User: The target is a CopG family transcriptional regulator.

Target sequence: MSSSPPDTETYEVTLSRDERWVVHHVLATRLDEALDADERPPEWVLEAIDTLETDGNTDRLTATQADHIYDALAAYVDREETPVRDVDHGTAALEQLEDGRNAQA

Starting minibinder sequence: PSPAERRRAEELKVRIKALNAEIQRLIMRSEELPQGSPEGEAVEAEIRRLFGERNAANSEYLAI

Backbone model:
């Protein structure tokens, strides 16, 4: 009997187009930051970008992918300079990520 | 990496960041347009084209 989910298990997250754009912006910013630091971009960022750039409003994510995206998106939404539209869409995206995790549990 | 590889890596970083900036600009433009409008669809098609260019530059950079 397993006490934790498999690393490759995925679940569905549904994001609107505008929500996907906010998440994409967050991911692209992480890519730029790695390049500015002369660091190899984190693999989770590259994988998430590829997932978000694929068409569709339903994404299949591992728990690890969702946790990384959640943390990065929450940090962005919490910034004072973040535009209200991005706060609104980003908050909705955070709820979708959380709902997917809870449904899987 | 060789000196030539280091120069290419710097060129690729500049290019990737420039592509990401243009993608973001077009995303912001897309958000100003009615969903499904011909102009909006054209902007989104350009965004997808730039995804391809950025991803190719990324792949080359990671190979260095």
């Amino acid at each position: 009997m397993s006490s934790s989910p498999p690393d490759t298990e995925t679940y569905e997250v549904t994001l609107s187009r505008d929500e996907r754009w906010v998440v994409h912006h967050v991911l692209a910013t992480r890519l730029d930051e790695a390049l500015d630091a002369d660091e190899r971009p984190p693999e989770w960022v590259l994988e998430a970008i590829d997932t978000l750039e694929t068409d569709g409003n339903t994404d299949r994510l591992t728990a690890t992918q969702a946790d990384h995206i959640y943390d990065a998106l929450a940090a962005y939404v919490d910034r004072e300079e973040t535009p209200v539209r991005d706060v609104d869409h980003g908050t909705a995206a955070l709820e979708q990520l959380e709902d997917g995790r809870n449904a899987q549990a | 990496p060789s000196p030539a590889e280091r120069r290419r890596a710097e060129e690729l970083k500049v290019r990737i960041k420039a592509l990401n900036a243009e993608i973001q600009r077009l995303i912001m433009r897309s958000e100003e347009l009615p969903q499904g409008s011909p102009e909006g669809e054209a902007v989104e098609a350009e965004i997808r084209r730039l995804f391809g260019e950025r991803n190719a530059a990324n792949s080359e950079y990671l190979a260095i």

All structures and binding outcomes discussed here are computed, not measured.

Does I16L with E44R compromise recognition of the target?

Model: Yes, predicted recognition is severely compromised. In the starting binder, I16 on helix 1 rests against target L31 and L35, while E44 on helix 2 forms a salt bridge with target R17. The variant cannot be placed reliably on the target. Repulsion between the new arginine and target R17 is plausible, but neither replacement can be blamed individually.

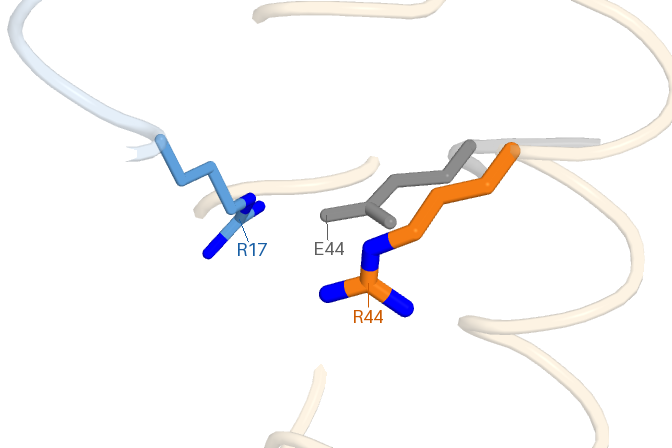
E44R beside target R17, with the old side chain gray, the new one orange and target residues blue. The close-ups each come from a single predicted structure, whose polar contacts are dashed; the description keeps to bonds found in a majority of the models.

User: Should F51T bind worse than the starting design?

Model: Yes, it is expected to bind worse. Binder F51, on helix 2, lies against target H24 and E53. Threonine reaches only E53, suggesting that it is too small to cover the same surface.

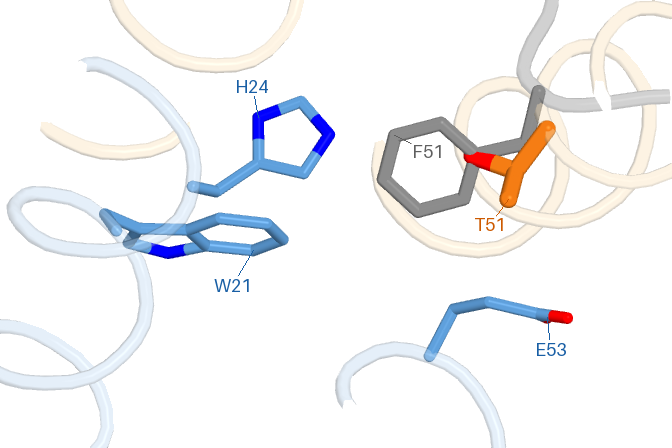
F51T with target W21, H24 and E53.

User: Summarise the binding consequence of F51N.

Model: Reduced binding is predicted. Asparagine trades the ring's packing for a hydrogen bond to target H24, and new contacts elsewhere do not make up the difference. Both smaller, polar residues fall short, so this position probably prefers a broad nonpolar side chain.

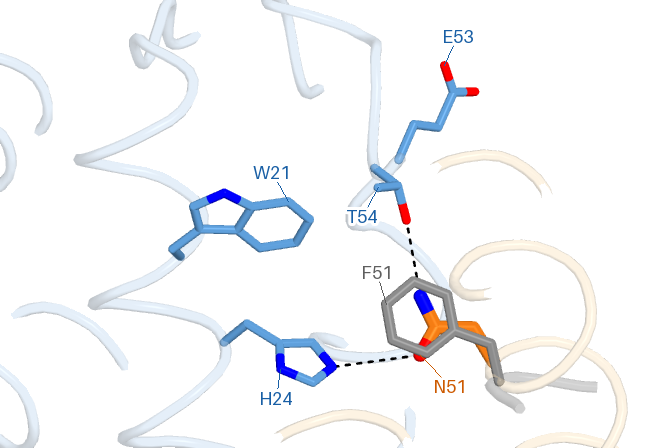
F51N with target W21, H24, E53 and T54.

User: Does Q24H with R54K make this a weaker binder?

Model: Yes, a far weaker one in the predictions. On binder helix 1, histidine still touches target H25 but loses the glutamine's hydrogen bond to it. On helix 2, lysine keeps the salt bridge to target E53 and adds a hydrogen bond to target H24. The lost bond may matter, but the replacements' effects cannot be separated.

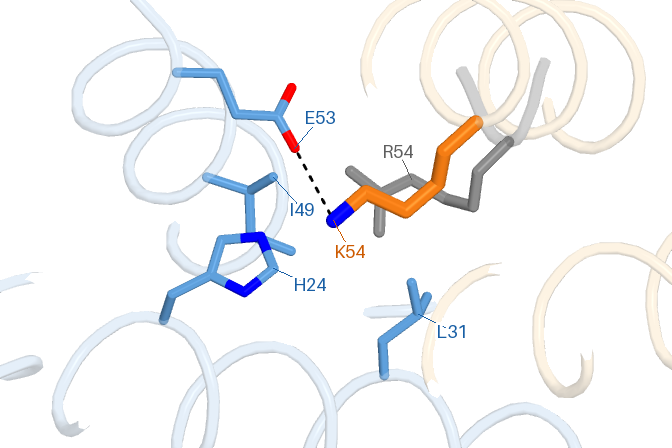
R54K with target H24, L31, I49 and E53.

User: Would E10R with K17R bind better or worse than the best design so far?

Model: Worse, as modelled, so the starting design still leads. On helix 1, E10R removes a negative charge near target D38 without forming a lasting contact. K17R preserves the salt bridge to target D36 and adds packing against target D32. These changes look favorable, so the contacts do not explain the decline.

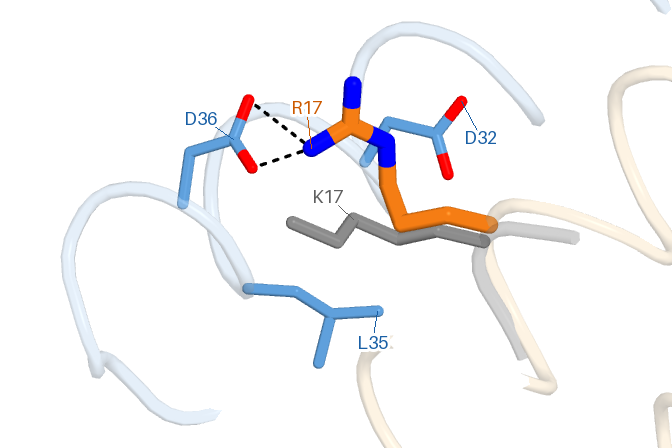
Binder K17R with target D32, L35 and D36.

User: If I introduce E44L, does binding go down?

Model: No, predicted binding goes up, and E44L is carried forward. The salt bridge to target R17 disappears, and leucine only grazes target R17 and W21. Exposed salt bridges often contribute little because water competes for both charges, and a nonpolar residue may better suit the nearby tryptophan, though such light contact makes this tentative.

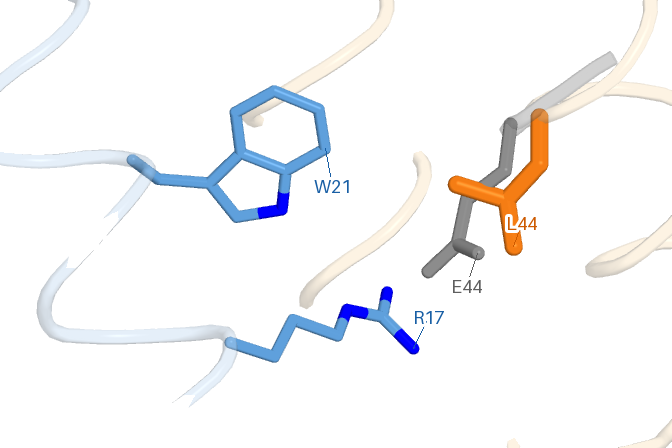
E44L with target R17 and W21.

User: Does adding E31F compromise recognition?

Model: Yes, computed recognition falls below that of the E44L design. Binder E31, on helix 1, forms a salt bridge with target R85 but sits near the similarly charged target D18. Phenylalanine instead leans on target W21 and R85, which apparently does not repay the lost bridge and a lost backbone hydrogen bond between binder S30 and target R17.

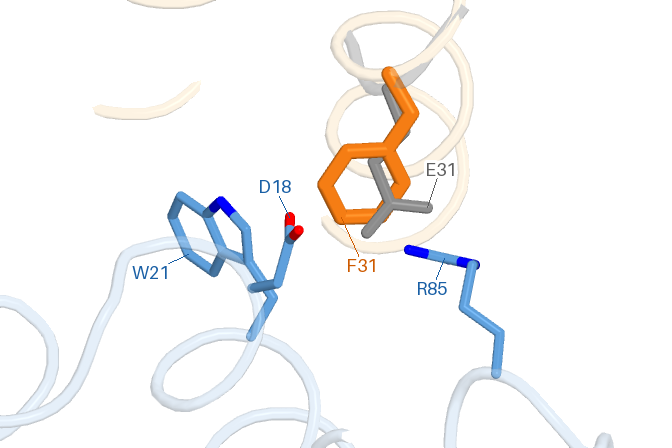
E31F with target D18, W21 and R85.

User: Should N55Y bind worse than the best design so far?

Model: Yes, it is predicted to bind worse. Binder N55, on helix 2, hydrogen-bonds to target E53, whereas tyrosine rests against target D50. A small hydrogen-bond donor seems to suit this acidic patch better than a bulky ring.

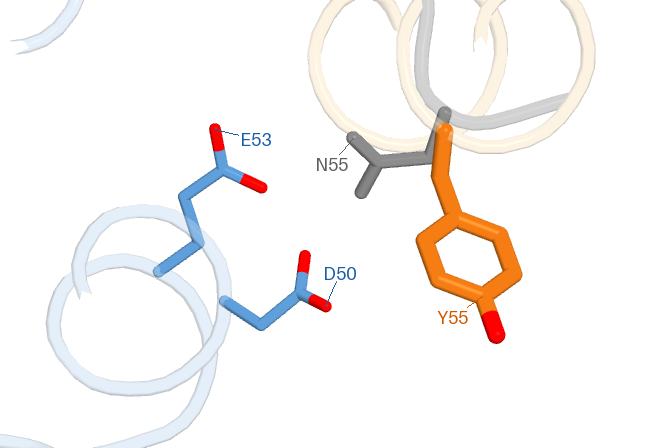
N55Y with target D50 and E53.

User: Summarise the binding consequence of M28N with E31F.

Model: Enhanced binding is predicted, and both replacements join E44L. On helix 1, binder M28 has no persistent target contact, but N28 hydrogen-bonds to target R85. Binder F31 now nestles among target D18, W21, R85 and H89.

Since E31F alone is unfavorable, M28N makes the difference in this pairing, perhaps by giving R85 a polar partner in place of the lost glutamate. Whether M28N helps by itself is unknown.

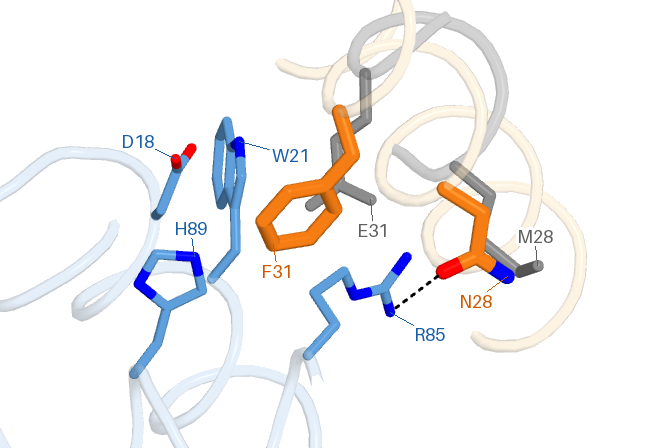
E31F and M28N with target D18, W21, R85 and H89.

User: Does F31R make this a weaker binder?

Model: Yes, it is modelled as weaker, so F31 stays. Arginine forms salt bridges with target D18 and D86 and still touches target W21 and R85. However, it loses contact with target H89 and puts positive charge beside R85, whose hydrogen bond with binder N28 disappears. A neutral ring may fit this patch of mixed charges better.

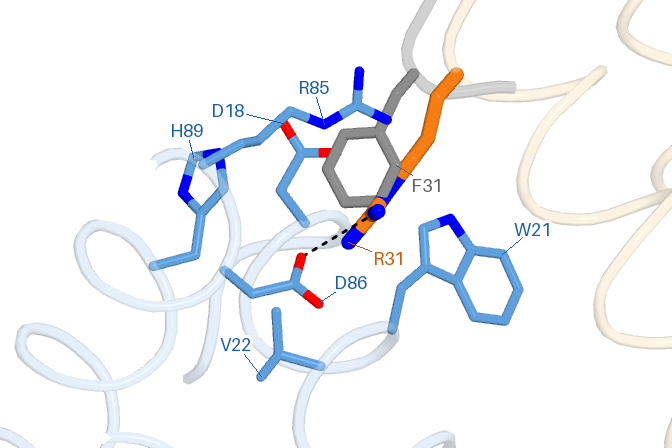
F31R with target D18, W21, V22, R85, D86 and H89.

User: Would I27M with S30Q bind better or worse than the best design so far?

Model: Neither; predicted binding is about the same, and these helix 1 replacements are not kept. Methionine covers target W21 and H24 as isoleucine does. Glutamine turns serine's glancing contacts into packing against target R17 and a hydrogen bond to W21. Losses elsewhere, including binder I47's contact with W21, may offset that gain.

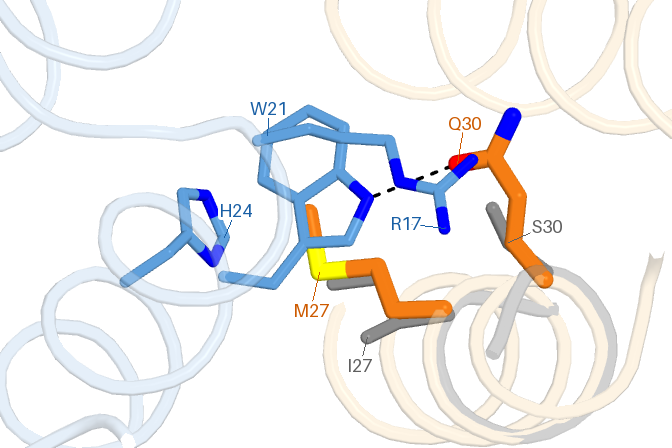
I27M and S30Q with target R17, W21 and H24.

User: If I introduce K13I, does binding go down?

Model: Yes, computed binding drops sharply. Binder K13, on helix 1, lies along target L35 and forms a salt bridge with target D38. Isoleucine keeps the L35 contact but cannot pair with D38, which points to the positive charge as the important feature.

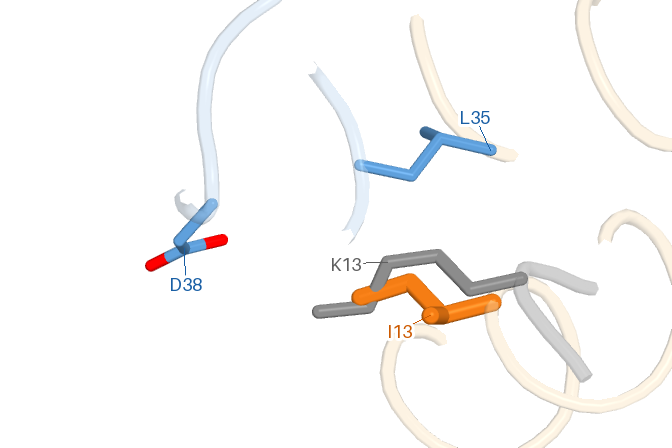
K13I with target L35 and D38.

User: Does R54G compromise recognition?

Model: Yes, predicted recognition suffers greatly. Binder R54 forms a salt bridge with target E53, while glycine makes no stable contact. Glycine also tends to destabilize helices, so the cost may come from both the missing charge pair and a looser helix 2.

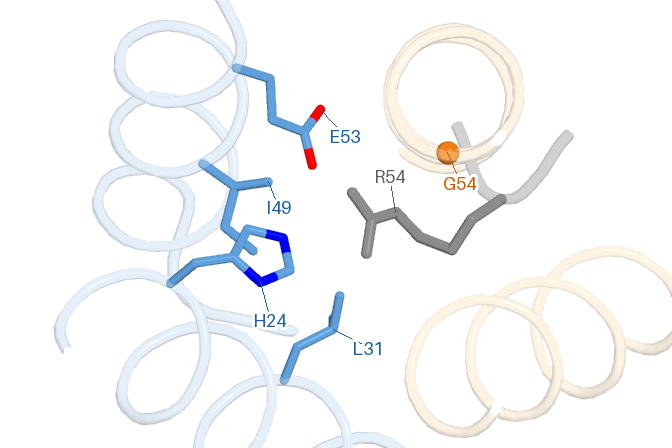
R54G with target H24, L31, I49 and E53.

User: Should K17Y bind worse than the best design so far?

Model: Yes, it is expected to bind far worse. Binder K17 rests against target D32 and forms a salt bridge with target D36. No dependable binding arrangement emerges with tyrosine, so its contacts are unknown, but removing a positive charge from this acidic patch is a likely cause.

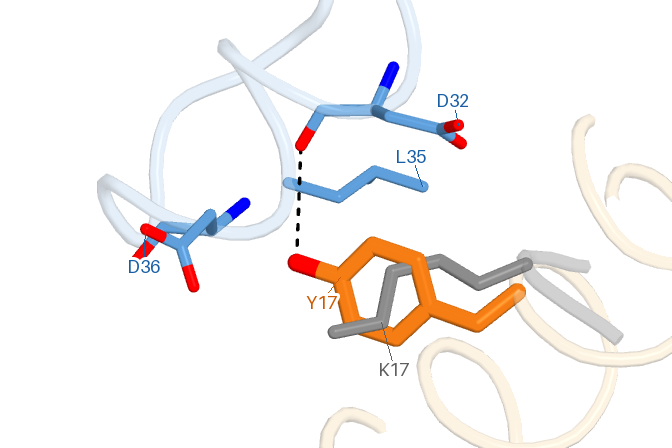
K17Y with target D32, L35 and D36.

User: Summarise the binding consequence of K17Y with N20D.

Model: Greatly reduced binding is predicted, with the binder sitting differently on the target. Before the change, its helix 1 residues K17 and N20 engage target D36 and D32, with N20 hydrogen-bonding to D32. Afterwards, binder Y17 meets target W21 and H24, and binder D20 hydrogen-bonds to H24. Aspartate may be repelled from the original acidic site, but K17Y is already very damaging alone, so N20D's share is unclear.

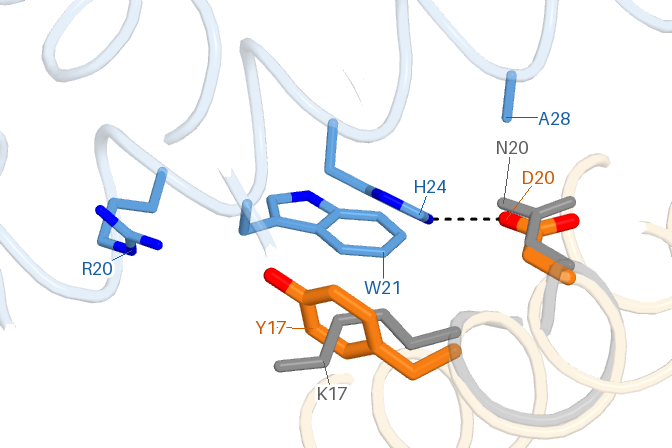
K17Y and N20D with target R20, W21, H24 and A28, the old binder overlaid on the new pose.

User: Would N58L bind better or worse than the best design so far?

Model: Better, according to the predictions, and N58L is carried forward. Binder N58, on helix 2, only brushes target L31 and L46, whereas leucine packs against both. Burying nonpolar surface against these leucines probably explains the gain, even though binder I16 loses its contact with L31.

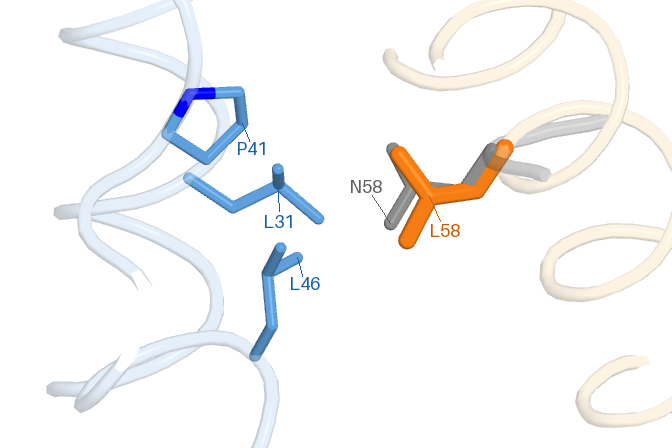
N58L with target L31, P41 and L46.

User: If I introduce E5D, does binding go down?

Model: No, predicted binding holds steady, and E5D is not kept. Neither side chain engages the target from this spot early in helix 1, so shortening it while preserving the charge presumably changes little.

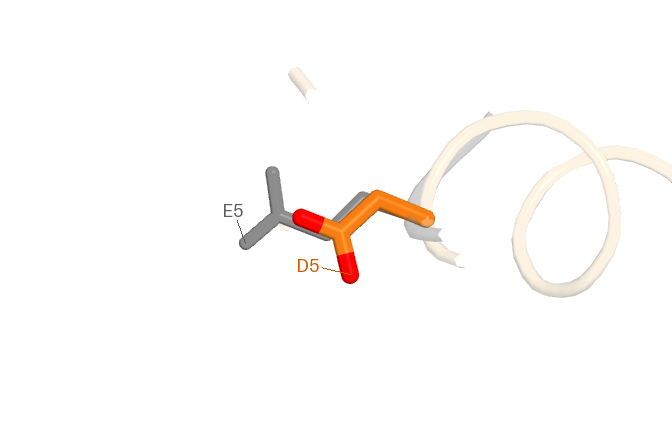
E5D, with no target residue near enough to be drawn.

User: Which design ranks highest overall?

Model: The one carrying M28N, E31F, E44L and N58L. It is predicted to bind far better than the starting design, and its interface is modelled with confidence.

Its sequence is: PSPAERRRAEELKVRIKALNAEIQRLINRSFELPQGSPEGEAVLAEIRRLFGERNAALSEYLAI

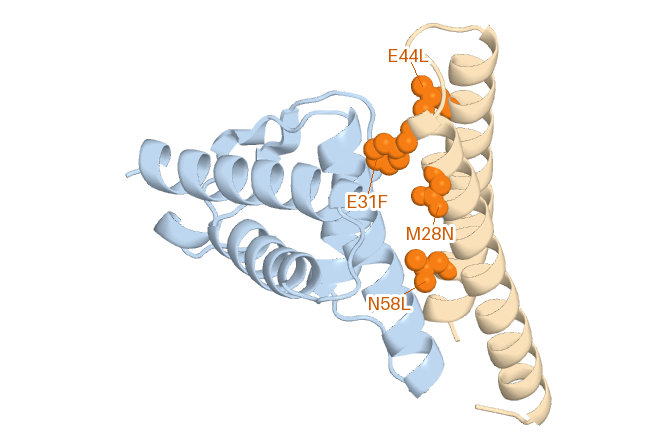
The whole final complex, with the target pale blue, the binder pale orange and side chains that differ from the start as orange spheres.

User: What does this target want from a binder?

Model: The predictions favor positive side chains facing the target's acidic residues: binder K13 against D38, K17 against D36 and R54 against E53. The uncharged replacement tried at each is very costly. Charge may not be sufficient, since variants containing K17R or R54K also fall behind, although each includes another replacement.

They also favor nonpolar packing, with a large ring at binder position 51 against target W21, H24 and E53, and leucine at 58 against target L31 and L46. At binder position 44, leucine is preferred to glutamate. Phenylalanine at binder position 31 suits the patch around target W21, R85 and H89 when binder N28 is there to hydrogen-bond to R85.

Neutral polar side chains complete the modelled interface, with binder N20, Q24 and N55 hydrogen-bonding to target D32, H25 and E53 respectively, though only N55 is varied alone.

On the binder, the predictions argue against removing the positive charges at 13, 17 and 54, placing small polar residues at 51, using tyrosine at 55 or arginine at 31, and introducing E31F without M28N.